# Side-chain swaps in an antibody against an HNH domain-containing protein

The starting design is an antibody Fv, a paired heavy and light variable domain, modelled against an HNH domain-containing protein.

Target: MKSIIPGEDDKRCFICQKYGPEHVHHCLHGPYRWLADKYGLTVHLCVSCHMLLHDKGRYDRELEALAQEAFESKYSHEEFMQIFQKNWR

Starting design: VH: EVQLVQSGAEVKKPGDSLKISCKGSGYTNPNEKIGWVRQKPGKGLEWMGIIFLAIGSTRYSPSSLGQVSISVDKSISTAYLQWSSLKASDTAMYYCARVRTAVADGILSPYVDYWGQGTLVTVSS VL: QSVLTQPPSVSAAPGQKVTISCSGSNSNIGSSLVSWYQQLPETAPKLLIYENNERPSGIPDRFSGSKSGTSATLGITGLQTGDEADYYCGTEEDGSDTIVFGTGTKVTVL

This is the structural model for those sequences.
């Protein structure tokens, strides 16, 4: 699924803005990863940012909230809660 | 060209409320972060806090927590710094700052790549 | 709460070199990247160095930065009267997205 996250493109790392990101980061984790993939709740990261976010959990809350906001802007809050059954905002 | 344009100087009294603004001109990425920096007369730079422009998430310095409010109106790319009750000690120049994320040597670190022109706030009785 | 310590002032004749130290700790400089800011009289600060030693476009190569352990250094060679300003180091406090600034150094050109 193409990303619906505002400002995301595959040319620049979503976090550091450096050109040529190689990794897709799912803004929702664990049991919600497949839903993030299904609804385009993904961003592109360079190797360094991908590893550092993965290892330290940095910006997890911000990216989770951004994913929910992006979904709700395209669909609705009611649909988000029905599908995800959790609130990250 | 100027990317961050701040509201004009303010002269206030202790106890007044105040909301100053920082508007991004031209291109502002929705995943940008905007910081606020205070400089009291004759003193150095003091970090106040940061907001993620897209979602409104904030992180305050210890000295600013509970003292000011940082907010954003995404529809007009504008960040705000707000006091409910000003003190004479709030007299300072206030800069908004565009915060980028540096990545080097396996480290993520914020830095300011662009500064607004500043808003002078004078609070006197 | 943390503060980065800089000398209050440095001075040199035109054409000479000055260095500005910035002393921190493991929770800031030791675990993060250092940036430097130039504040000319009566103006807003301007980014001079980021990622310890990188210059943004438009900053001449006579400005240089380095980091070692918990300390950082800004070097200015070929000192010019237009370099008279206050200089601040900045870094992150332990992953907090909080920047701590140095105490500032006034550069005077003799």
């Amino acid at each position: 699924m193409k990303s619906i996250i505002p400002g995301e493109d595959d040319k620049r790392c979503f976090i550091c803005q450096k050109y040529g990101p190689e990794h897709v980061h799912h803004c929702l984790h664990g049991p919600y990863r497949w839903l993030a993939d299904k609804y385009g709740l993904t961003v592109h990261l360079c190797v360094s940012c991908h590893m550092l976010l993965h290892d330290k959990g940095r910006y997890d809350r911000e990216l989770e909230a951004l994913a929910q906001e992006a979904f709700e802007s395209k669909y609705s809050h009611e649909e988000f809660m029905q599908i995800f059954q959790k609130n990250w905002r | 060209e100027v990317q961050l344009v701040q509201s004009g100087a303010e002269v206030k009294k202790p106890g007044d409320s105040l909301k100053i603004s920082c508007k991004g001109s031209g291109y502002t990425n929705p995943n940008e972060k905007i910081g606020w920096v205070r400089q009291k007369p004759g003193k150095g730079l003091e970090w106040m806090g940061i907001i993620f422009l897209a979602i409104g998430s904030t992180r305050y310095s210890p000295s600013s927590l509970g003292q000011v409010s940082i907010s954003v109106d995404k529809s007009i790319s504008t960040a705000y710094l707000q006091w409910s009750s000003l003190k004479a000690s709030d007299t300072a120049m206030y800069y908004c700052a565009r915060v980028r994320t540096a990545v080097a040597d396996g480290i993520l670190s914020p830095y300011v790549d662009y500064w607004g022109q500043g808003t002078l706030v004078t609070v006197s009785s | 709460q943390s503060v980065l310590t800089q000398p209050p002032s440095v001075s040199a004749a035109p054409g000479q070199k000055v260095t500005i130290s910035c002393s921190g700790s493991n929770s800031n400089i030791g675990s993060s990247l250092v940036s430097w800011y130039q504040q000319l009289p009566e103006t807003a600060p301007k980014l001079l160095i980021y990622e310890n030693n990188e210059r943004p476009s438009g900053i001449p190569d006579r400005f240089s930065g380095s980091k070692s352990g918990t300390s950082a250094t800004l070097g200015i060679t070929g000192l010019q009267t237009g370099d008279e300003a206050d200089y601040y180091c900045g870094t992150e406090e332990d992953g907090s997205d909080t920047i701590v600034f140095g105490t500032g150094t006034k550069v005077t050109v003799l």

All structures and binding outcomes here come from computation, and none from experiment. Residues are numbered sequentially along each chain, without an antibody numbering scheme.

Heavy CDR-H1 lies against target loop residues P6, G7 and F14, while CDR-H3 reaches target I15, C49, L52 and R58. Heavy R59 and K74 form salt bridges with E62 and E69 on a target helix. Light E51 pairs with target K18, and light E92 and D97 with target R58.

Each mutant is compared with the reference, the best design up to that point.

## Heavy P30S and L108H

Q: In what direction, if any, would heavy P30S with L108H move binding?

A: Sharply downward, by prediction. Heavy P30 rests on target P6 and G7, while heavy L108 packs against target L52 and R58 and hydrogen-bonds to R58 through its backbone. The mutant cannot be placed reliably on the target. Losing nonpolar packing is a plausible cause, though either swap could be responsible.

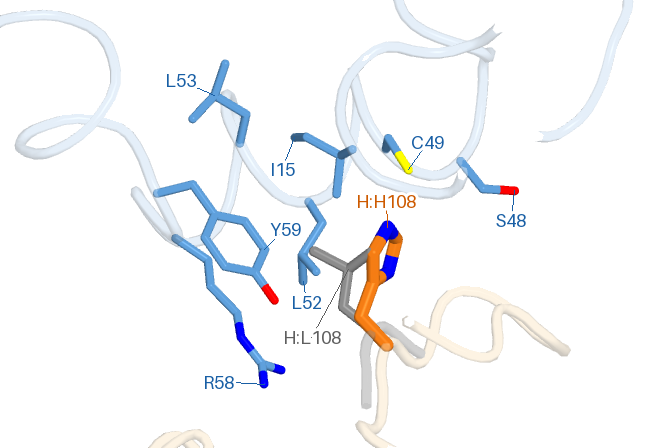
Heavy L108H near target L52, R58 and Y59, with the old side chain gray, the new one orange and target residues blue. Dashes in these pictures mark polar contacts in a single prediction; the text counts only contacts that most of the models share.

## Heavy R100M and T101V

Q: If we make heavy R100M and T101V, do we lose affinity?

A: No, we are predicted to gain it. In CDR-H3, R100 has no stable partner, whereas M100 lies against target Q17. Heavy V101 keeps threonine's contact with target I15, with a methyl replacing the hydroxyl. The greasier pair may suit this loop, even though heavy N31 loses its hydrogen bond to the target F14 backbone. Both swaps enter the reference.

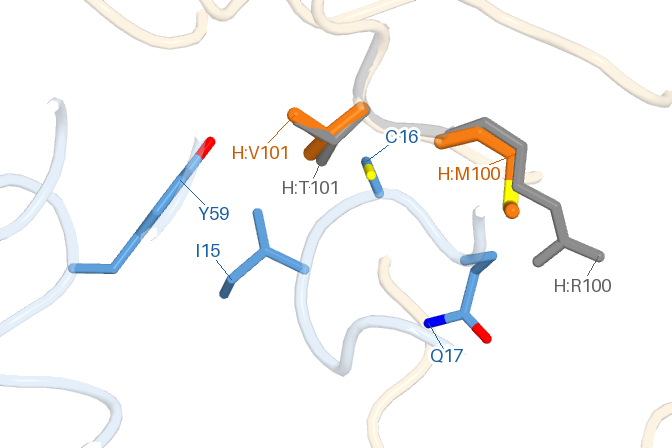
Heavy R100M and T101V beside target I15 and Q17.

## Light D97E

Q: Which direction does binding move with light D97E?

A: Nowhere; the prediction stays flat. The longer acid in CDR-L3 preserves the salt bridge to target R58, along with the hydrogen bond and packing to target Y59. Either length seems to fit, and the reference keeps D97.

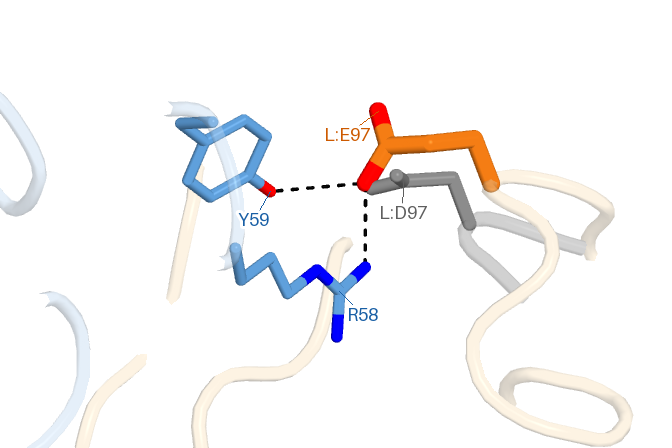
Light D97E with target R58 and Y59.

## Heavy R59K

Q: Is heavy R59K expected to increase affinity for the target?

A: No; little change is expected. Lysine, also positively charged, takes over arginine's salt bridge from CDR-H2 to target E62. The reference stands.

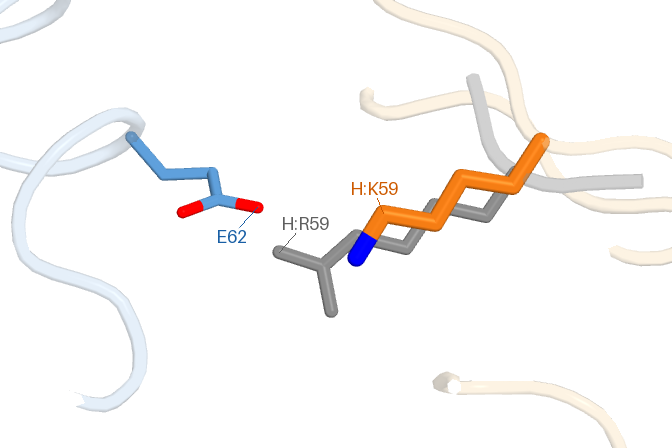
Heavy R59K facing target E62.

## Heavy P30K

Q: In what direction, if any, would heavy P30K move binding?

A: No direction; predicted binding stays put. Proline packs against target P6 and G7, which lysine only grazes, so that packing appears dispensable. The swap is not kept.

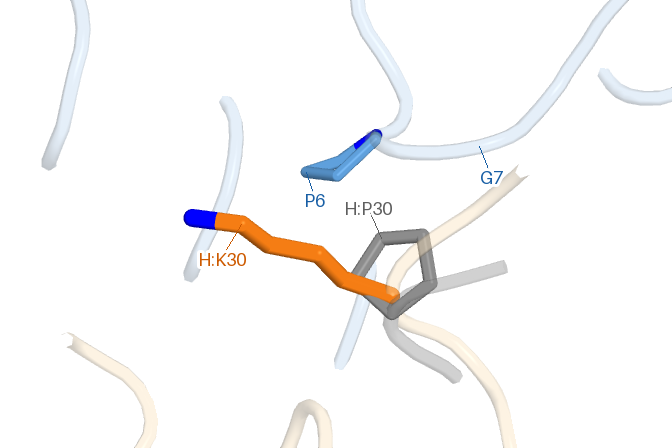
Heavy P30K near target P6 and G7.

## Heavy G106K

Q: If we make heavy G106K, do we lose affinity?

A: No, modelled affinity holds. Glycine and lysine alike only brush target L52, suggesting that this CDR-H3 position sits at the rim of the interface. Heavy K33 gains packing on target Y59 without evident benefit, and the reference is unchanged.

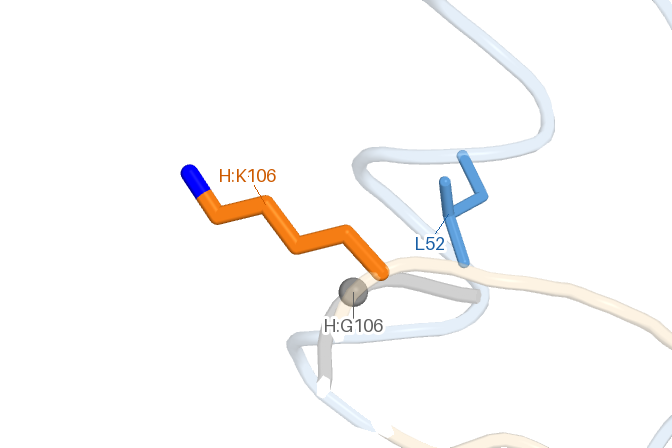
Heavy G106K beside target L52.

## Light E51Q and E92Y

Q: Which direction does binding move with light E51Q and E92Y?

A: Downward, in the prediction. Neutral Q51 in CDR-L2 gives up the salt bridge to target K18. In CDR-L3, Y92 leans on target R58 but cannot pair with its charge, and light D97 also loses its hold on target R58 and Y59. These basic target residues probably favor acidic partners. Neither swap is kept.

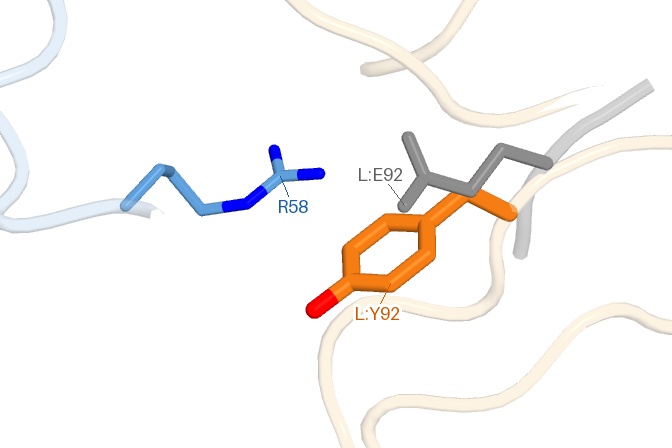
Light E92Y with target R58.

## Heavy N31F

Q: Is heavy N31F expected to increase affinity?

A: Yes, an increase is expected. In the reference, this CDR-H1 asparagine packs only against target F14. Phenylalanine reaches target F14, I15, Y59 and L63, and heavy P30 now meets F14 too. The large ring probably fills a hydrophobic patch between the target's loops and helix. F31 joins the reference.

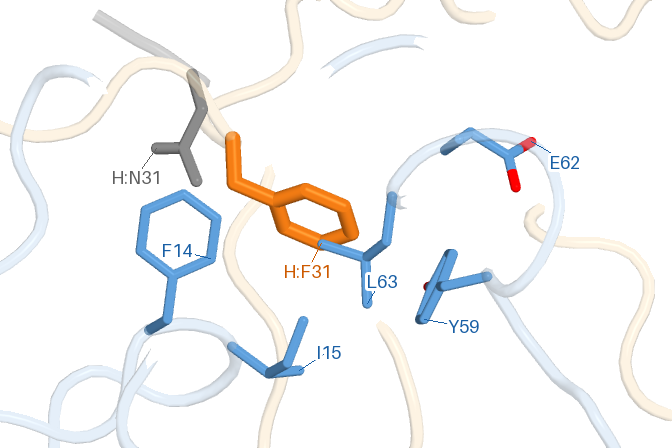
Heavy N31F among target F14, I15, Y59 and L63.

## Heavy R59N and G106L

Q: In what direction, if any, would heavy R59N with G106L move binding?

A: Neither way, as computed. Heavy N59 drops the salt bridge to target E62, while L106 skims target M51 and L52, adding little to glycine's faint contact. Light D97 comes near the like-charged target E62, and heavy P30 and L108 lose some packing. The contacts do not explain why these losses cost so little. The reference stays.

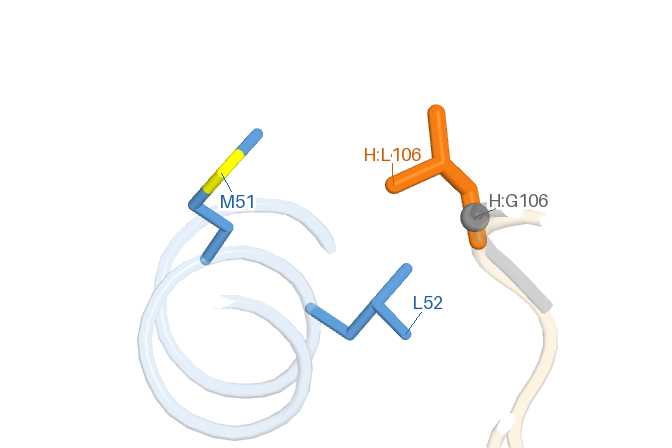
Heavy G106L near target M51 and L52.

## Heavy P30G and G106D

Q: If we make heavy P30G and G106D, do we lose affinity?

A: No, a gain is predicted. Heavy G30 trades proline's packing on target P6 and F14 for a backbone-to-backbone hydrogen bond with P6. Glycine is flexible and has the amide hydrogen proline lacks, which may help. Heavy D106, like glycine, hardly meets target L52, and heavy N29 loses a hydrogen bond to target Q17. Neither swap is isolated, and both are carried forward.

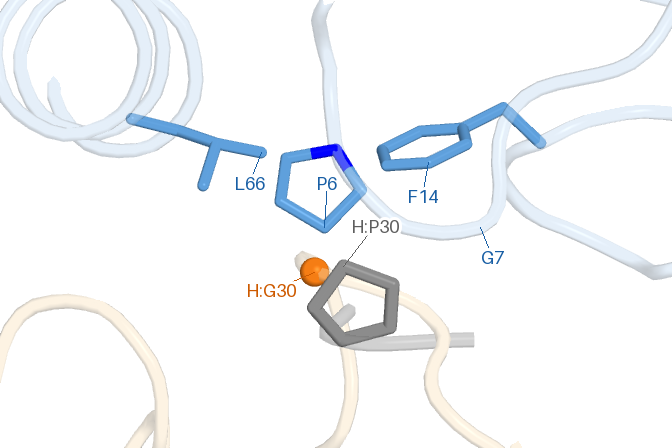
Heavy P30G near target P6, G7 and F14.

## Heavy G30A and F31N

Q: Which direction does binding move with heavy G30A and F31N?

A: Downward, the model predicts. Heavy A30 retains the backbone bond and adds packing on target P6 and L66. Heavy N31 packs on target F14 and bonds to its backbone, but abandons target I15, Y59 and L63. Heavy K33 also loses its hydrogen bond to target Y59. Given the result for N31F alone, removing the ring is the likelier cause. Both swaps are discarded.

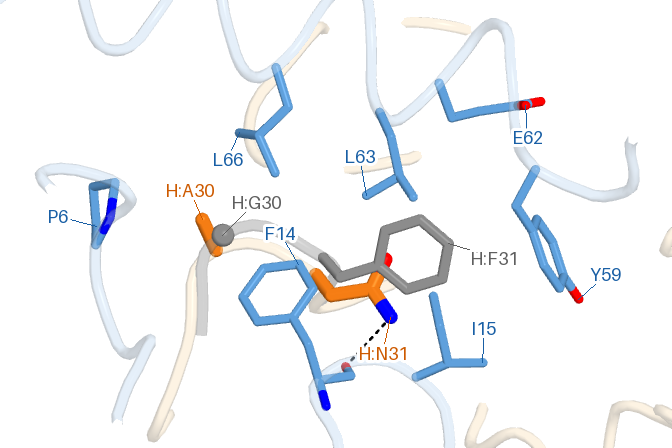
Heavy G30A and F31N with target P6, F14, I15, Y59 and L63.

## Heavy F31L and I55F

Q: Is heavy F31L with I55F expected to increase affinity?

A: No; a large decrease is expected. Heavy L31 still touches target F14 and I15 but falls short of Y59 and L63. In CDR-H2, F55 keeps isoleucine's contacts with target E62 and L66 but loses A65. Leucine may be too small for its site, phenylalanine too bulky for its own, or both. The reference stands.

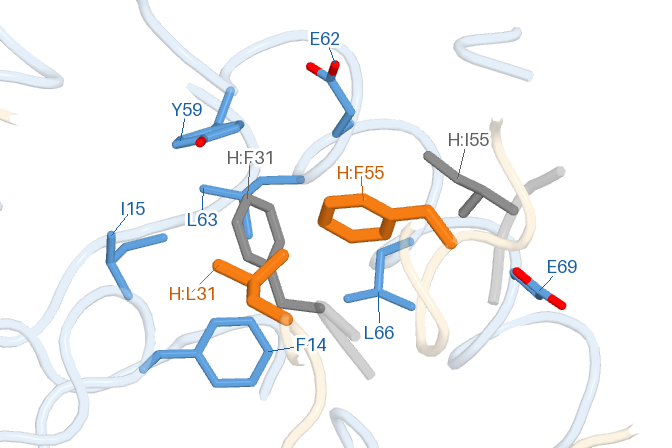
Heavy F31L and I55F with target F14, I15, Y59, E62, L63 and L66.

## Heavy G30Y and I55F

Q: In what direction, if any, would heavy G30Y with I55F move binding?

A: Predicted binding goes down. Heavy Y30 packs on target P6 but forfeits glycine's backbone bond. Here heavy F55 retains isoleucine's contacts with target E62, A65 and L66. The lost bond could explain the drop, although I55F is suspect too, having accompanied another decline. Neither is kept.

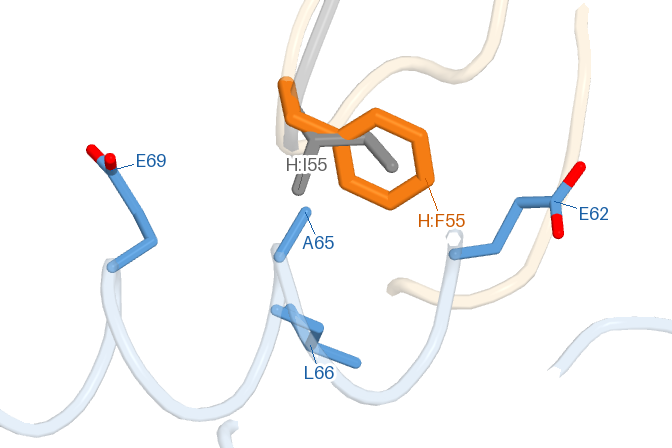
Heavy I55F against target E62, A65 and L66.

## Heavy S57A

Q: If we make heavy S57A, do we lose affinity?

A: No, predicted affinity is maintained. This CDR-H2 serine only grazes target E62, and alanine has no lasting contact. The hydroxyl seems to contribute little, and the reference keeps S57.

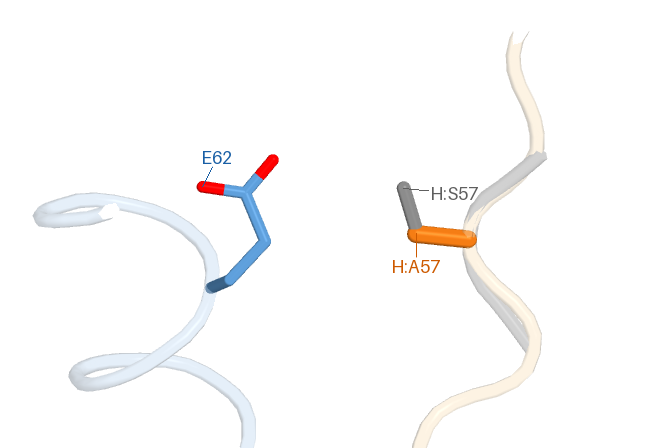
Heavy S57A near target E62.

## Heavy P110I

Q: Which direction does binding move with heavy P110I?

A: Upward, by prediction. Proline in CDR-H3 just brushes target R58, and isoleucine just brushes R58 and Y59, too little to explain the gain. Elsewhere, heavy T28 gains a hydrogen bond to target Q17 and heavy N29 one to the target F14 backbone, while heavy K33 loses its bond to target Y59. Removing the rigid proline may let the loops settle differently. I110 enters the reference.

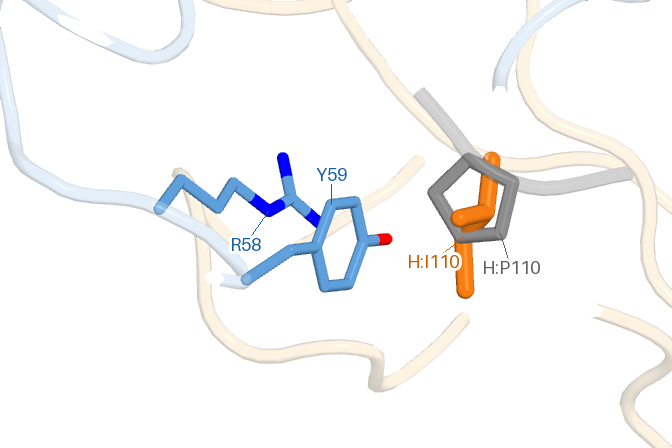
Heavy P110I near target R58 and Y59.

## Heavy I55V and D106G

Q: Is heavy I55V with D106G expected to increase affinity?

A: No; it is expected to stay level. The smaller heavy V55 still covers target E62, A65 and L66, and position 106 remains marginal to target L52. Heavy S57 gains a hydrogen bond to target E62, and heavy L108 reaches target L53, with no net advantage. The reference is retained.

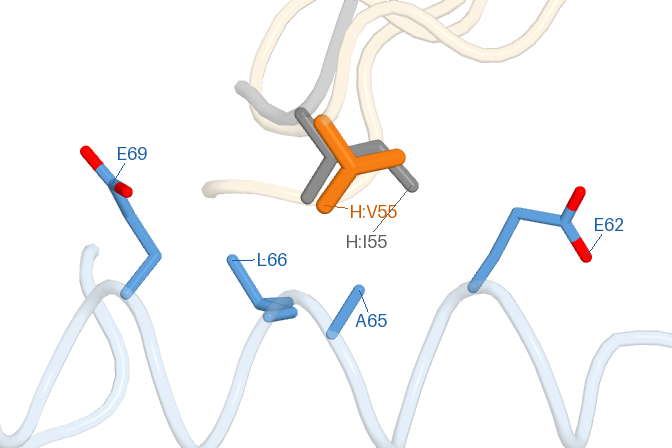
Heavy I55V against target E62, A65 and L66.

## Heavy I107V

Q: In what direction, if any, would heavy I107V move binding?

A: None; computed binding holds steady. Both side chains at this CDR-H3 position only skim target L52, so trimming a carbon probably removes little. The reference keeps I107.

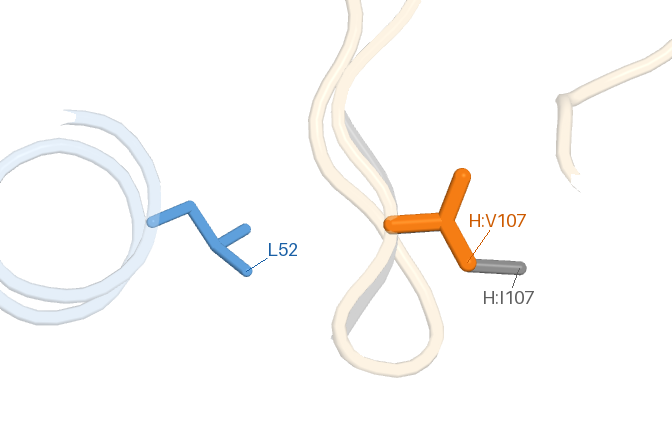
Heavy I107V beside target L52.

## Heavy A54S and D106G

Q: If we make heavy A54S and D106G, do we lose affinity?

A: No, the prediction is about the same. Serine in CDR-H2, like alanine, has only glancing contact with target L66 and E69, and heavy position 106 still hardly touches target L52. Both sites appear peripheral, and neither swap is adopted.

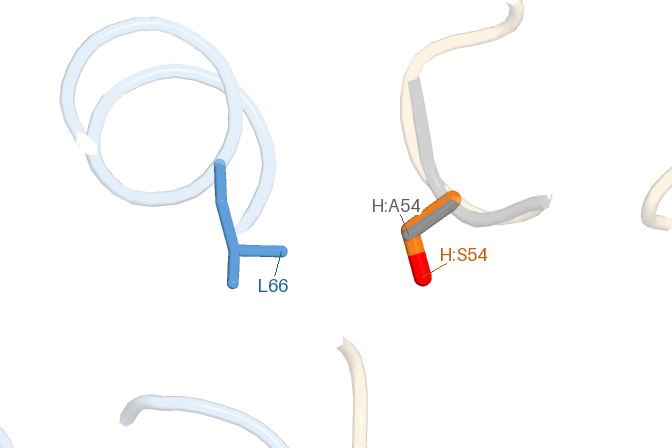
Heavy A54S near target L66.

## The resulting design

The best design overall carries heavy P30G, N31F, R100M, T101V, G106D and P110I, with the light chain unchanged. It is predicted to bind far better than the start, and its interface is modelled with confidence.

Final design: VH: EVQLVQSGAEVKKPGDSLKISCKGSGYTNGFEKIGWVRQKPGKGLEWMGIIFLAIGSTRYSPSSLGQVSISVDKSISTAYLQWSSLKASDTAMYYCARVMVAVADDILSIYVDYWGQGTLVTVSS VL: QSVLTQPPSVSAAPGQKVTISCSGSNSNIGSSLVSWYQQLPETAPKLLIYENNERPSGIPDRFSGSKSGTSATLGITGLQTGDEADYYCGTEEDGSDTIVFGTGTKVTVL

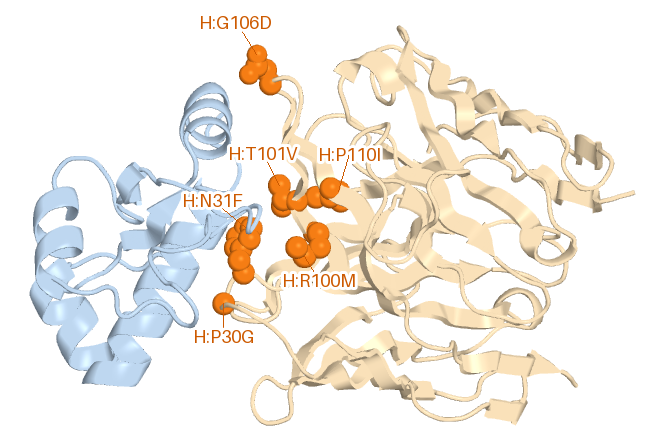
The whole final complex, with the target pale blue, the binder pale orange and side chains that differ from the start as orange spheres.

## What this target wants

The predictions favor a large aromatic side chain at heavy 31, spanning target F14, I15, Y59 and L63. Next to it, they favor glycine at heavy 30, whose backbone bonds to target P6, although that evidence comes from paired swaps. In CDR-H3, they favor nonpolar M100 and V101 together against target Q17 and I15, and isoleucine over proline at heavy 110. Heavy L108, on target L52 and R58, is best preserved.

Acids at light 51, 92 and 97 suit target K18 and R58, and either aspartate or glutamate serves at 97. Isoleucine or valine at heavy 55 fits the target helix around A65 and L66. Heavy 54, 57, 59, 106 and 107 tolerate the swaps tried, so they appear to offer little leverage.

The combinations to avoid, by prediction, are those that shrink heavy F31, put an aromatic ring at heavy 55, neutralize light E51 and E92 together, or pair heavy P30S with L108H.